The target is a plasmid replication protein RepL domain-containing protein from Planococcus.

Target sequence: MKNKNEFSFSNLETRVIKEVRKCLAEEKKETLSSGLRFITYFLRNSTSYGVLVKNTKEVEKDLNLSTYRLTKILKILECHQIIYRRKGIIGLWRT

Starting binder sequence: NEEEEDDFDPDLRRRLVKEAKKLTREVLGIVRRLLREVGPGSGDPARYEALKDDEEFLKTIELVLEYDRLTIKQVRTIIEAVKYLKRRVQ

Folding the sequences together gives this model.
């Protein structure tokens, strides 16, 4: 594990939040707000390897979001290649 | 958040983690074989990139299984995700 990973980890988190804000900038205010809540939750609850092992129902409960709102946010973030989804897993792209 | 209370059984968790590691290694081998067959200069670049994404995912899952503490529910979720991926790539 390189020392750059620890420095880049803090920079990576800042860049991820900035990218999320950017890709949701044209959405309604509540969509942007919910998206920022989601990515903050993701960064706090993911493993060290950028993987959140929670199904969408668990995420809805933890964030108090409707299925509709969470699905919309996830689709937008996936379309912009910020996250990927596998069955019951949400992961962060590191590019 | 009460998932630890509902899923605590250390012997079962240990067995499931071992099974998840075995399955992940198996499927990673399949994906790597397919990557060699398709090749980076193939006429199907979308499939090649999808397989590269799958390889990266599986390598990440190996690290998660080795170094993160997971609940039984999380390990079962990983097992299902890897099984699903195995079906999709074949």
């Amino acid at each position: 594990m390189k020392n750059k990973n620890e420095f880049s980890f803090s920079n990576l988190e800042t860049r991820v939040i900035k990218e999320v804000r950017k890709c949701l900038a044209e959405e309604k205010k509540e969509t942007l707000s919910s998206g920022l809540r989601f990515i903050t939750y993701f960064l706090r609850n993911s493993t060290s390897y950028g993987v959140l092992v929670k199904n969408t129902k668990e995420v809805e409960k933890d964030l108090n979001l409707s299925t509709y709102r969470l699905t919309k946010i996830l689709k937008i973030l996936e379309c912009h290649q910020i996250i990927y989804r596998r069955k019951g897993i949400i992961g962060l792209w590191r590019t | 958040n009460e998932e630890e209370e509902d899923d605590f059984d250390p012997d079962l968790r240990r067995r499931l983690v071992k099974e998840a590691k075995k399955l992940t290694r198996e499927v990673l081998g399949i994906v790597r074989r397919l990557l060699r067959e398709v090749g980076p200069g193939s006429g199907d670049p979308a499939r090649y990139e999808a397989l590269k994404d799958d390889e990266e995912f599986l390598k990440t899952i190996e690290l998660v299984l080795e170094y993160d503490r997971l609940t039984i529910k999380q390990v079962r979720t990983i097992i299902e995700a890897v099984k699903y991926l195995k079906r999709r790539v074949q």

All structures and outcomes described here are computed, and none has been measured in an experiment.

## Variant 1

The binder takes histidine in place of Leu63, isoleucine in place of Val64, phenylalanine in place of Tyr67 and glutamate in place of Ala81. Together these are expected to hurt badly relative to the starting design, which remains the current lead. The original residues at 63, 64 and 67 all rest against target Tyr49, so disturbing that patch may be costly. With no reliable pose for the variant, no single substitution can be blamed.

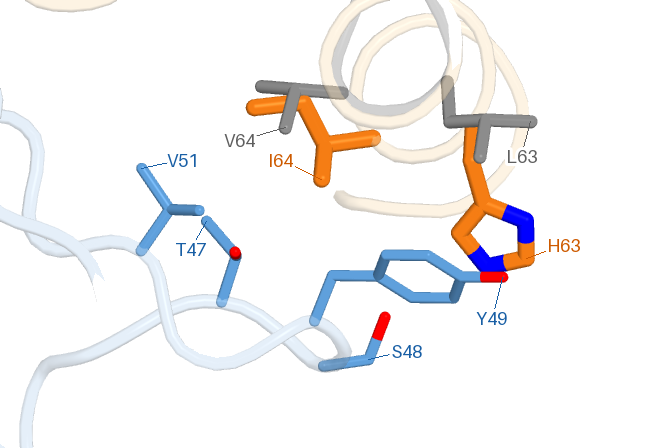
Binder substitutions Val64Ile and Leu63His beside target Thr47, Ser48, Tyr49 and Val51, with old side chains gray, new ones orange and target residues blue. These views use one predicted model apiece and draw its polar contacts as dashes; a bond that most other predictions lack is treated as absent in the text.

## Variant 2

Methionine in place of Glu3, leucine in place of Ile61, valine in place of Ile78 and glycine in place of Ala81 are expected to hurt. Binder Ile78 sits against target Val53, which the shorter valine only grazes, and Gly81 loses alanine's light touch on target Ile89. Contacts at 3 and 61 are unchanged. Looser packing is a plausible cause, as is glycine's tendency to destabilize helices.

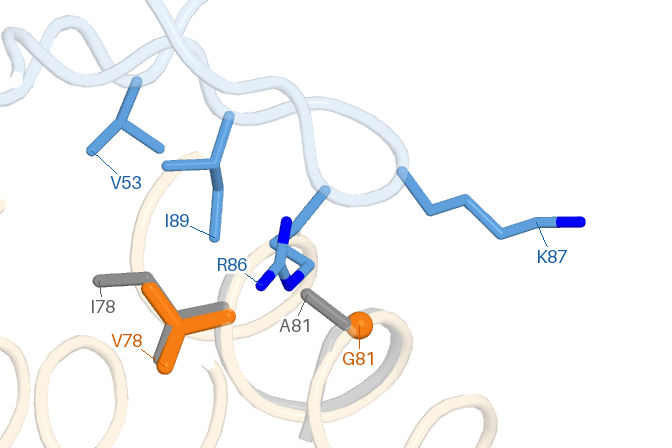
Binder substitutions Ile78Val and Ala81Gly with target Val53, Arg86, Lys87 and Ile89.

## Variant 3

This variant has asparagine in place of Asp54, tyrosine in place of Phe57, aspartate in place of Tyr67 and phenylalanine in place of Leu85. It is expected to hurt severely, and its placement is uncertain. Neutral asparagine cannot keep the salt bridge from binder Asp54 to target Arg86, and aspartate offers no ring to target Tyr49. Either loss could contribute.

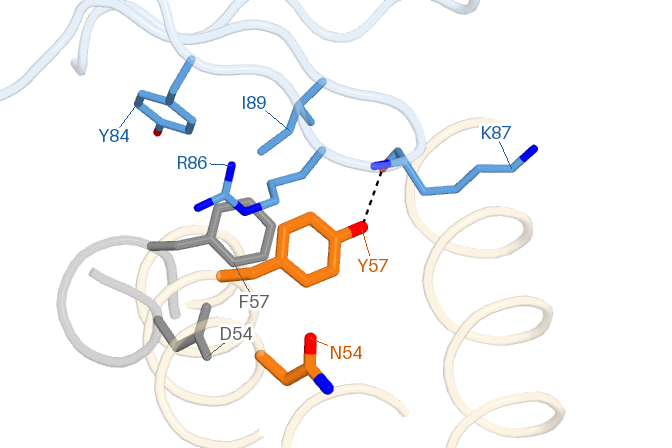
Binder substitutions Phe57Tyr and Asp54Asn near target Tyr84, Arg86, Lys87 and Ile89.

## Variant 4

On its own, glutamate in place of Gln74, in the binder's fourth helix, is expected to hurt. The two side chains are similar in shape and differ in charge. Both lie against target Val53, so the contacts do not explain the result.

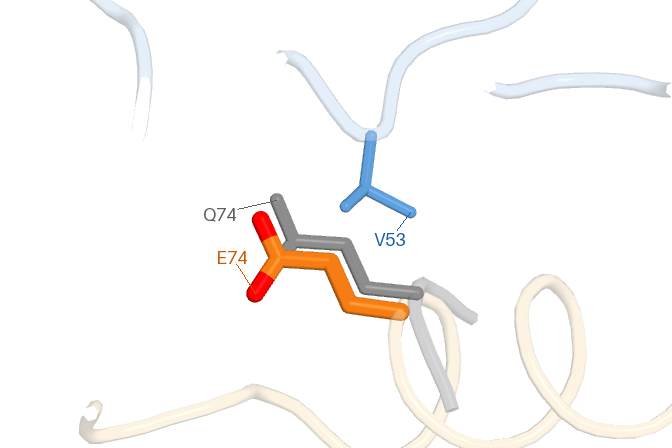
Binder substitution Gln74Glu beside target Val53.

## Variant 5

With tryptophan in place of Glu56, valine in place of Phe57, threonine in place of Asp68 and tryptophan in place of Gln74, the change is expected to hurt greatly. No dependable pose emerges. Valine may be too small to cover target Tyr84, Arg86 and Ile89 as binder Phe57 does, and Trp74 may crowd target Val53.

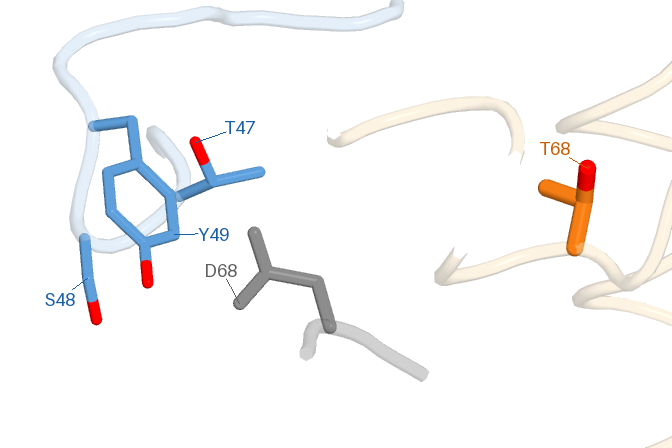
Binder substitution Asp68Thr, laid onto the current lead's pose, near target Thr47, Ser48 and Tyr49.

## Variant 6

Here the binder carries arginine in place of Phe57, isoleucine in place of Leu63, alanine in place of Asp68 and histidine in place of Tyr84. The set is expected to hurt badly, and the binder cannot be placed with confidence. Arg57 would bring a positive charge close to target Arg86, a likely penalty. The other substitutions alter residues that meet target Tyr49, Thr47 and Lys87, so the cause remains open.

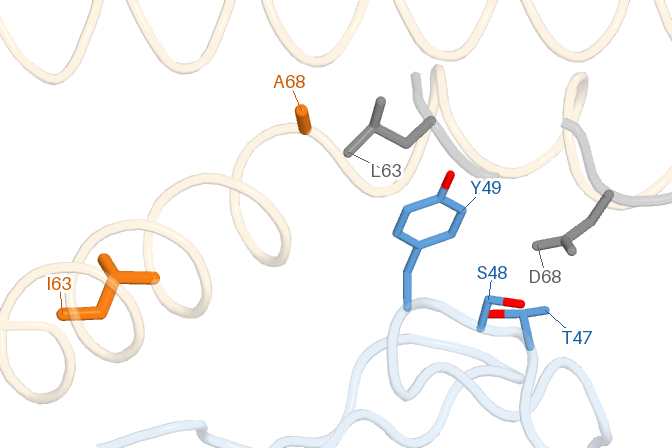
Binder substitutions Asp68Ala and Leu63Ile, laid onto the current lead's pose, with target Thr47, Ser48 and Tyr49.

## Variant 7

Tryptophan in place of Phe57, in the binder's third helix, is expected to hurt severely. Yet the larger ring still meets target Tyr84, Arg86 and Ile89, and binder Ile78 gains contact with target Ile89. The contacts do not account for the drop, though the site may suit phenylalanine's size closely.

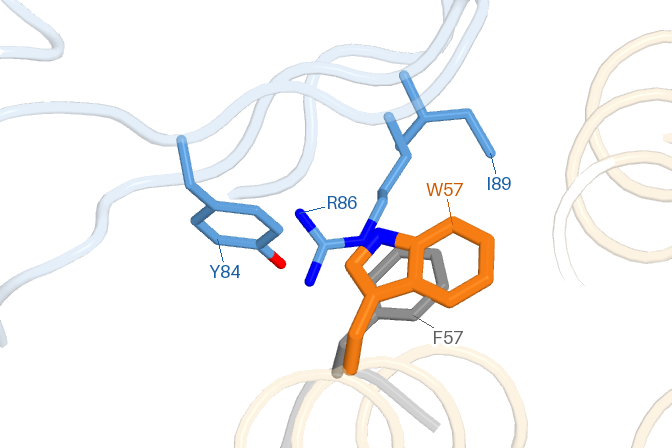
Binder substitution Phe57Trp with target Tyr84, Arg86 and Ile89.

## Variant 8

Alanine in place of Gln74 is expected to hurt greatly. Binder Gln74 rests on target Val53, whereas the variant has no reliable pose. A lone methyl group probably cannot supply the packing that glutamine and glutamate both provide.

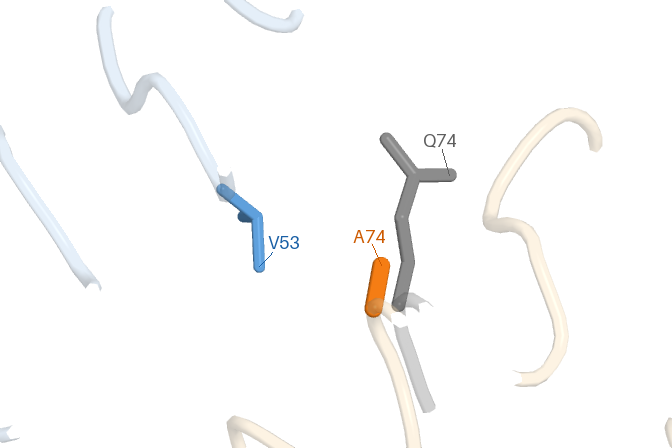
Binder substitution Gln74Ala beside target Val53.

## Variant 9

Histidine in place of Tyr67, in the binder's third helix, is expected to help, and this variant becomes the current lead. Like tyrosine, histidine lies against target Tyr49, but it also forms a hydrogen bond to it. Neighbouring binder Asp68 gains contact with target Ser48. A compact ring with polar nitrogens seems to suit this loop, offering both packing and hydrogen bonding.

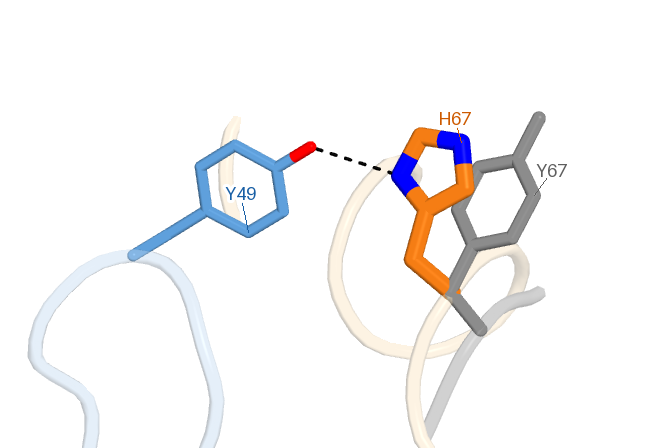
Binder substitution Tyr67His beside target Tyr49.

## Variant 10

The next variant combines leucine in place of Asn1, leucine in place of Phe57, phenylalanine in place of Leu63 and phenylalanine in place of Val64. These are expected to hurt badly, leaving no trustworthy pose. In the current lead, binder Val64 fits against target Thr47, Tyr49 and Val51, with binder Leu63 also on Tyr49. Bulky rings may overfill that space, and losing the ring at 57 could add to the damage.

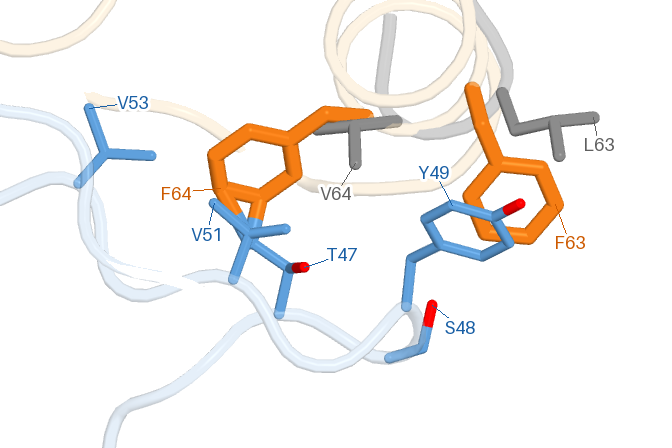
Binder substitutions Val64Phe and Leu63Phe near target Thr47, Ser48, Tyr49, Val51 and Val53.

## Variant 11

Alanine in place of Arg14, arginine in place of Glu56, aspartate in place of Glu80 and serine in place of Ala81 are together expected to help. All are carried forward as the current lead.

Binder Glu56 has no lasting target contact, but Arg56 hydrogen-bonds to the backbone of target Trp93. Binder Ser81 hydrogen-bonds to the backbone of target Lys87, a residue that alanine only brushes. Binder Asp53 also gains a backbone hydrogen bond to target Arg86, while positions 14 and 80 still have no steady contact. The new bonds probably explain the gain, though no substitution earns the credit alone.

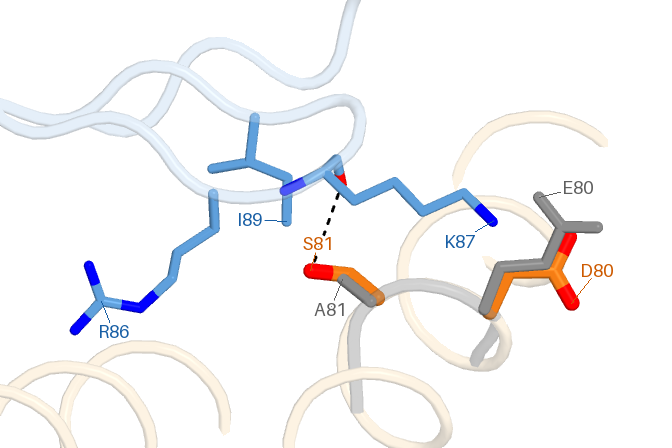
Binder substitutions Ala81Ser and Glu80Asp near target Arg86, Lys87 and Ile89.

## Variant 12

Glutamine in place of Ser81 is expected to hurt. It keeps the hydrogen bond to the backbone of target Lys87 and adds packing against target Arg86 and Ile89. Elsewhere, however, binder Asp53 loses its backbone bond to target Arg86, and binder Ile78 and Tyr84 come away from target Val53 and Lys87, respectively. The longer side chain may prop the surfaces apart.

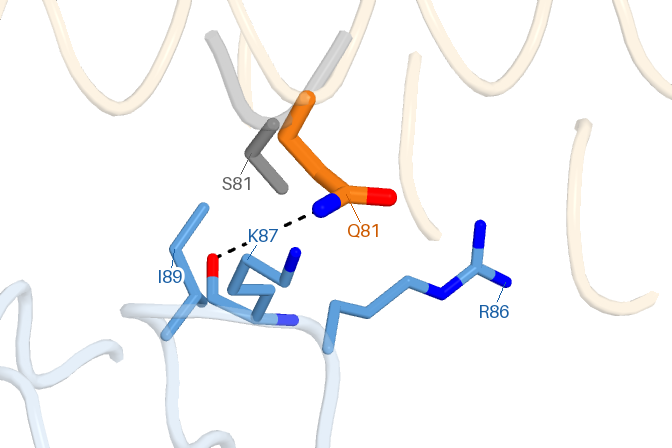
Binder substitution Ser81Gln with target Arg86, Lys87 and Ile89.

## Variant 13

This variant puts arginine in place of Ala14, lysine in place of Glu26, glutamate in place of Arg56 and alanine in place of Ser81, which is expected to hurt. The hydrogen bonds to the backbones of target Trp93 and Lys87 disappear, as does the one from binder Asp53 to target Arg86. Neither 14 nor 26 has a steady target contact. This largely reverses variant 11 and supports a role for Arg56 and Ser81 without separating them.

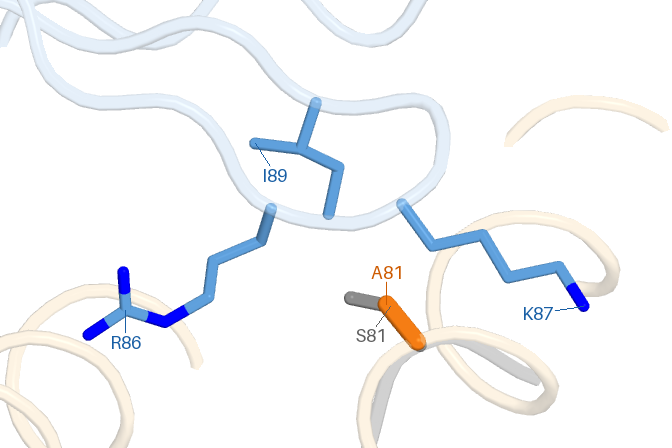
Binder substitution Ser81Ala with target Arg86, Lys87 and Ile89.

## Variant 14

Methionine in place of Ile78 is expected to make little difference, and the current lead stands. Both side chains meet target Val53, although binder Asp53 loses contact with target Trp93. A flexible nonpolar chain apparently serves about as well as isoleucine.

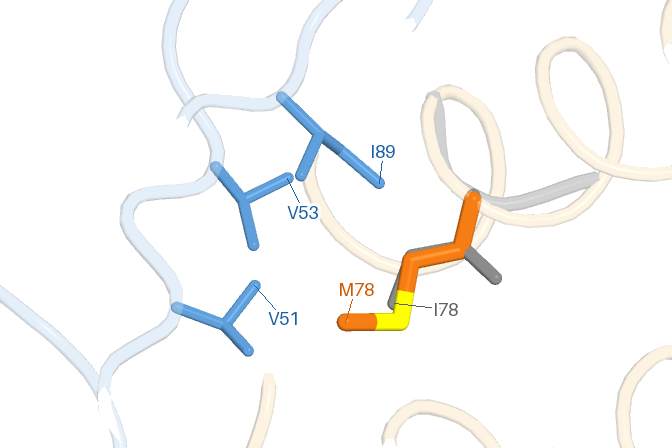
Binder substitution Ile78Met near target Val51, Val53 and Ile89.

## Variant 15

With glutamate in place of Lys59, no real change is expected, and the substitution is not kept. Neither residue at this position in the binder's third helix engages the target steadily, which probably explains why reversing the charge matters so little.

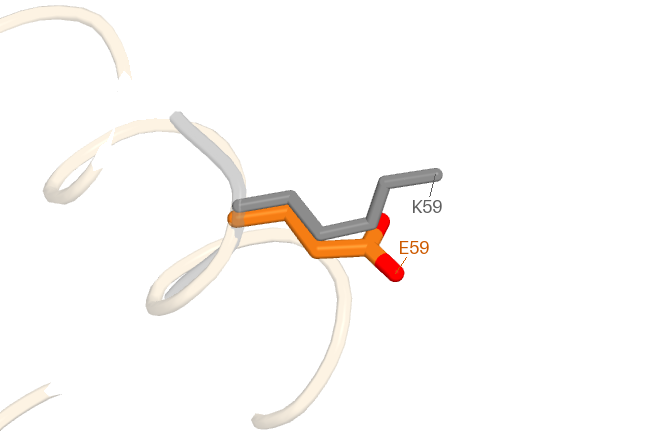
Binder substitution Lys59Glu, with no target residue close enough to be drawn.

## Variant 16

Glutamate in place of Gln74, now made in the current lead, is expected to be about neutral and is not adopted. Contact with target Val53 again persists. The same substitution is unfavorable in variant 4, so its cost may depend on the rest of the binder, in a way the contacts do not reveal.

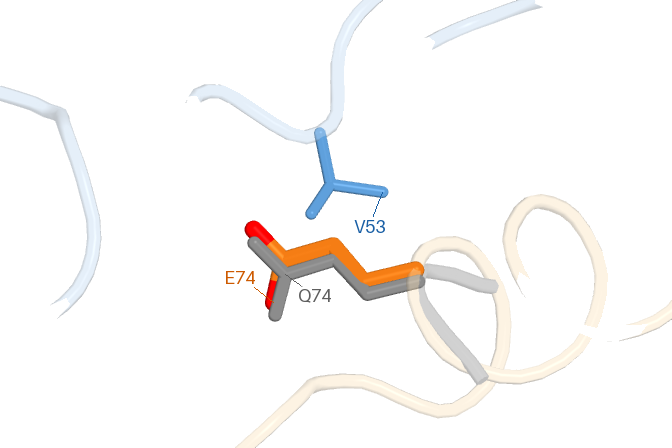
Binder substitution Gln74Glu next to target Val53.

## Variant 17

Tryptophan in place of Arg56, histidine in place of Lys73, tryptophan in place of Gln74 and aspartate in place of Ser81 are expected to hurt severely. The variant's position on the target is uncertain. Histidine is shorter than lysine and mostly uncharged, so it is unlikely to keep binder Lys73's salt bridge to target Glu58. The backbone bonds made by binder Arg56 and Ser81 and the packing on target Val53 are also at risk.

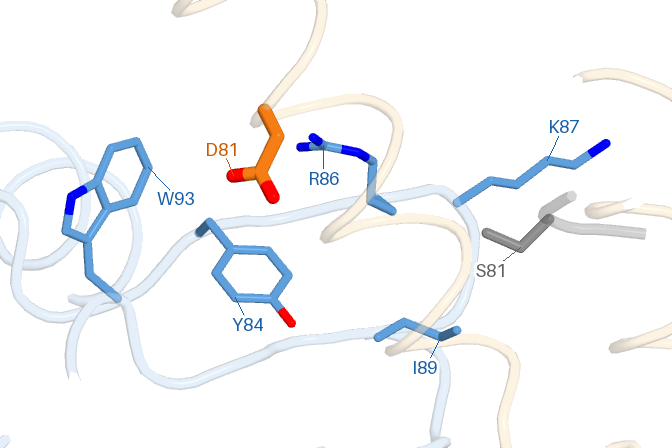
Binder substitution Ser81Asp, laid onto the current lead's pose, near target Tyr84, Arg86, Lys87, Ile89 and Trp93.

## The final design and what the predictions favor

Variant 11 is the best overall, carrying Ala14, Arg56, His67, Asp80 and Ser81. Together these are expected to help greatly relative to the start, and the interface is predicted with confidence.

Final binder sequence: NEEEEDDFDPDLRARLVKEAKKLTREVLGIVRRLLREVGPGSGDPARYEALKDDERFLKTIELVLEHDRLTIKQVRTIIDSVKYLKRRVQ

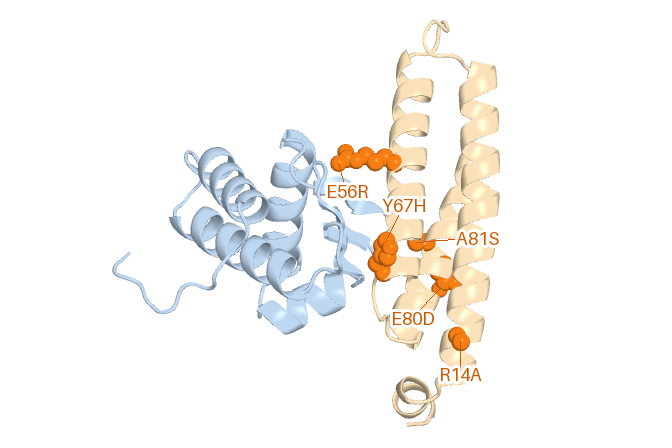
The final complex, with the target pale blue, the binder pale orange and side chains that differ from the start as orange spheres.

The predictions favor closely fitted packing from the binder's third and fourth helices. Phenylalanine at 57 covers target Tyr84, Arg86 and Ile89. Binder Leu63 and Val64 meet target Tyr49, where histidine at 67 adds a hydrogen bond. Target Val53 is covered by binder Thr77, a glutamine-sized residue at 74, and isoleucine or methionine at 78.

Among polar contacts, the favored design has arginine at 56 and a small serine at 81 bonding to the target's backbone, and Asp68 bonding to target Ser48. It also retains salt bridges from binder Asp54 to target Arg86 and from binder Lys73 to target Glu58, though neither is tested alone.

The predictions argue against tryptophan at 57, alanine at 74 and glutamine at 81, while glutamate at 74 is neutral at best. Changing several packing residues at once also fares poorly, and extra contact is worth little if neighbouring contacts are lost.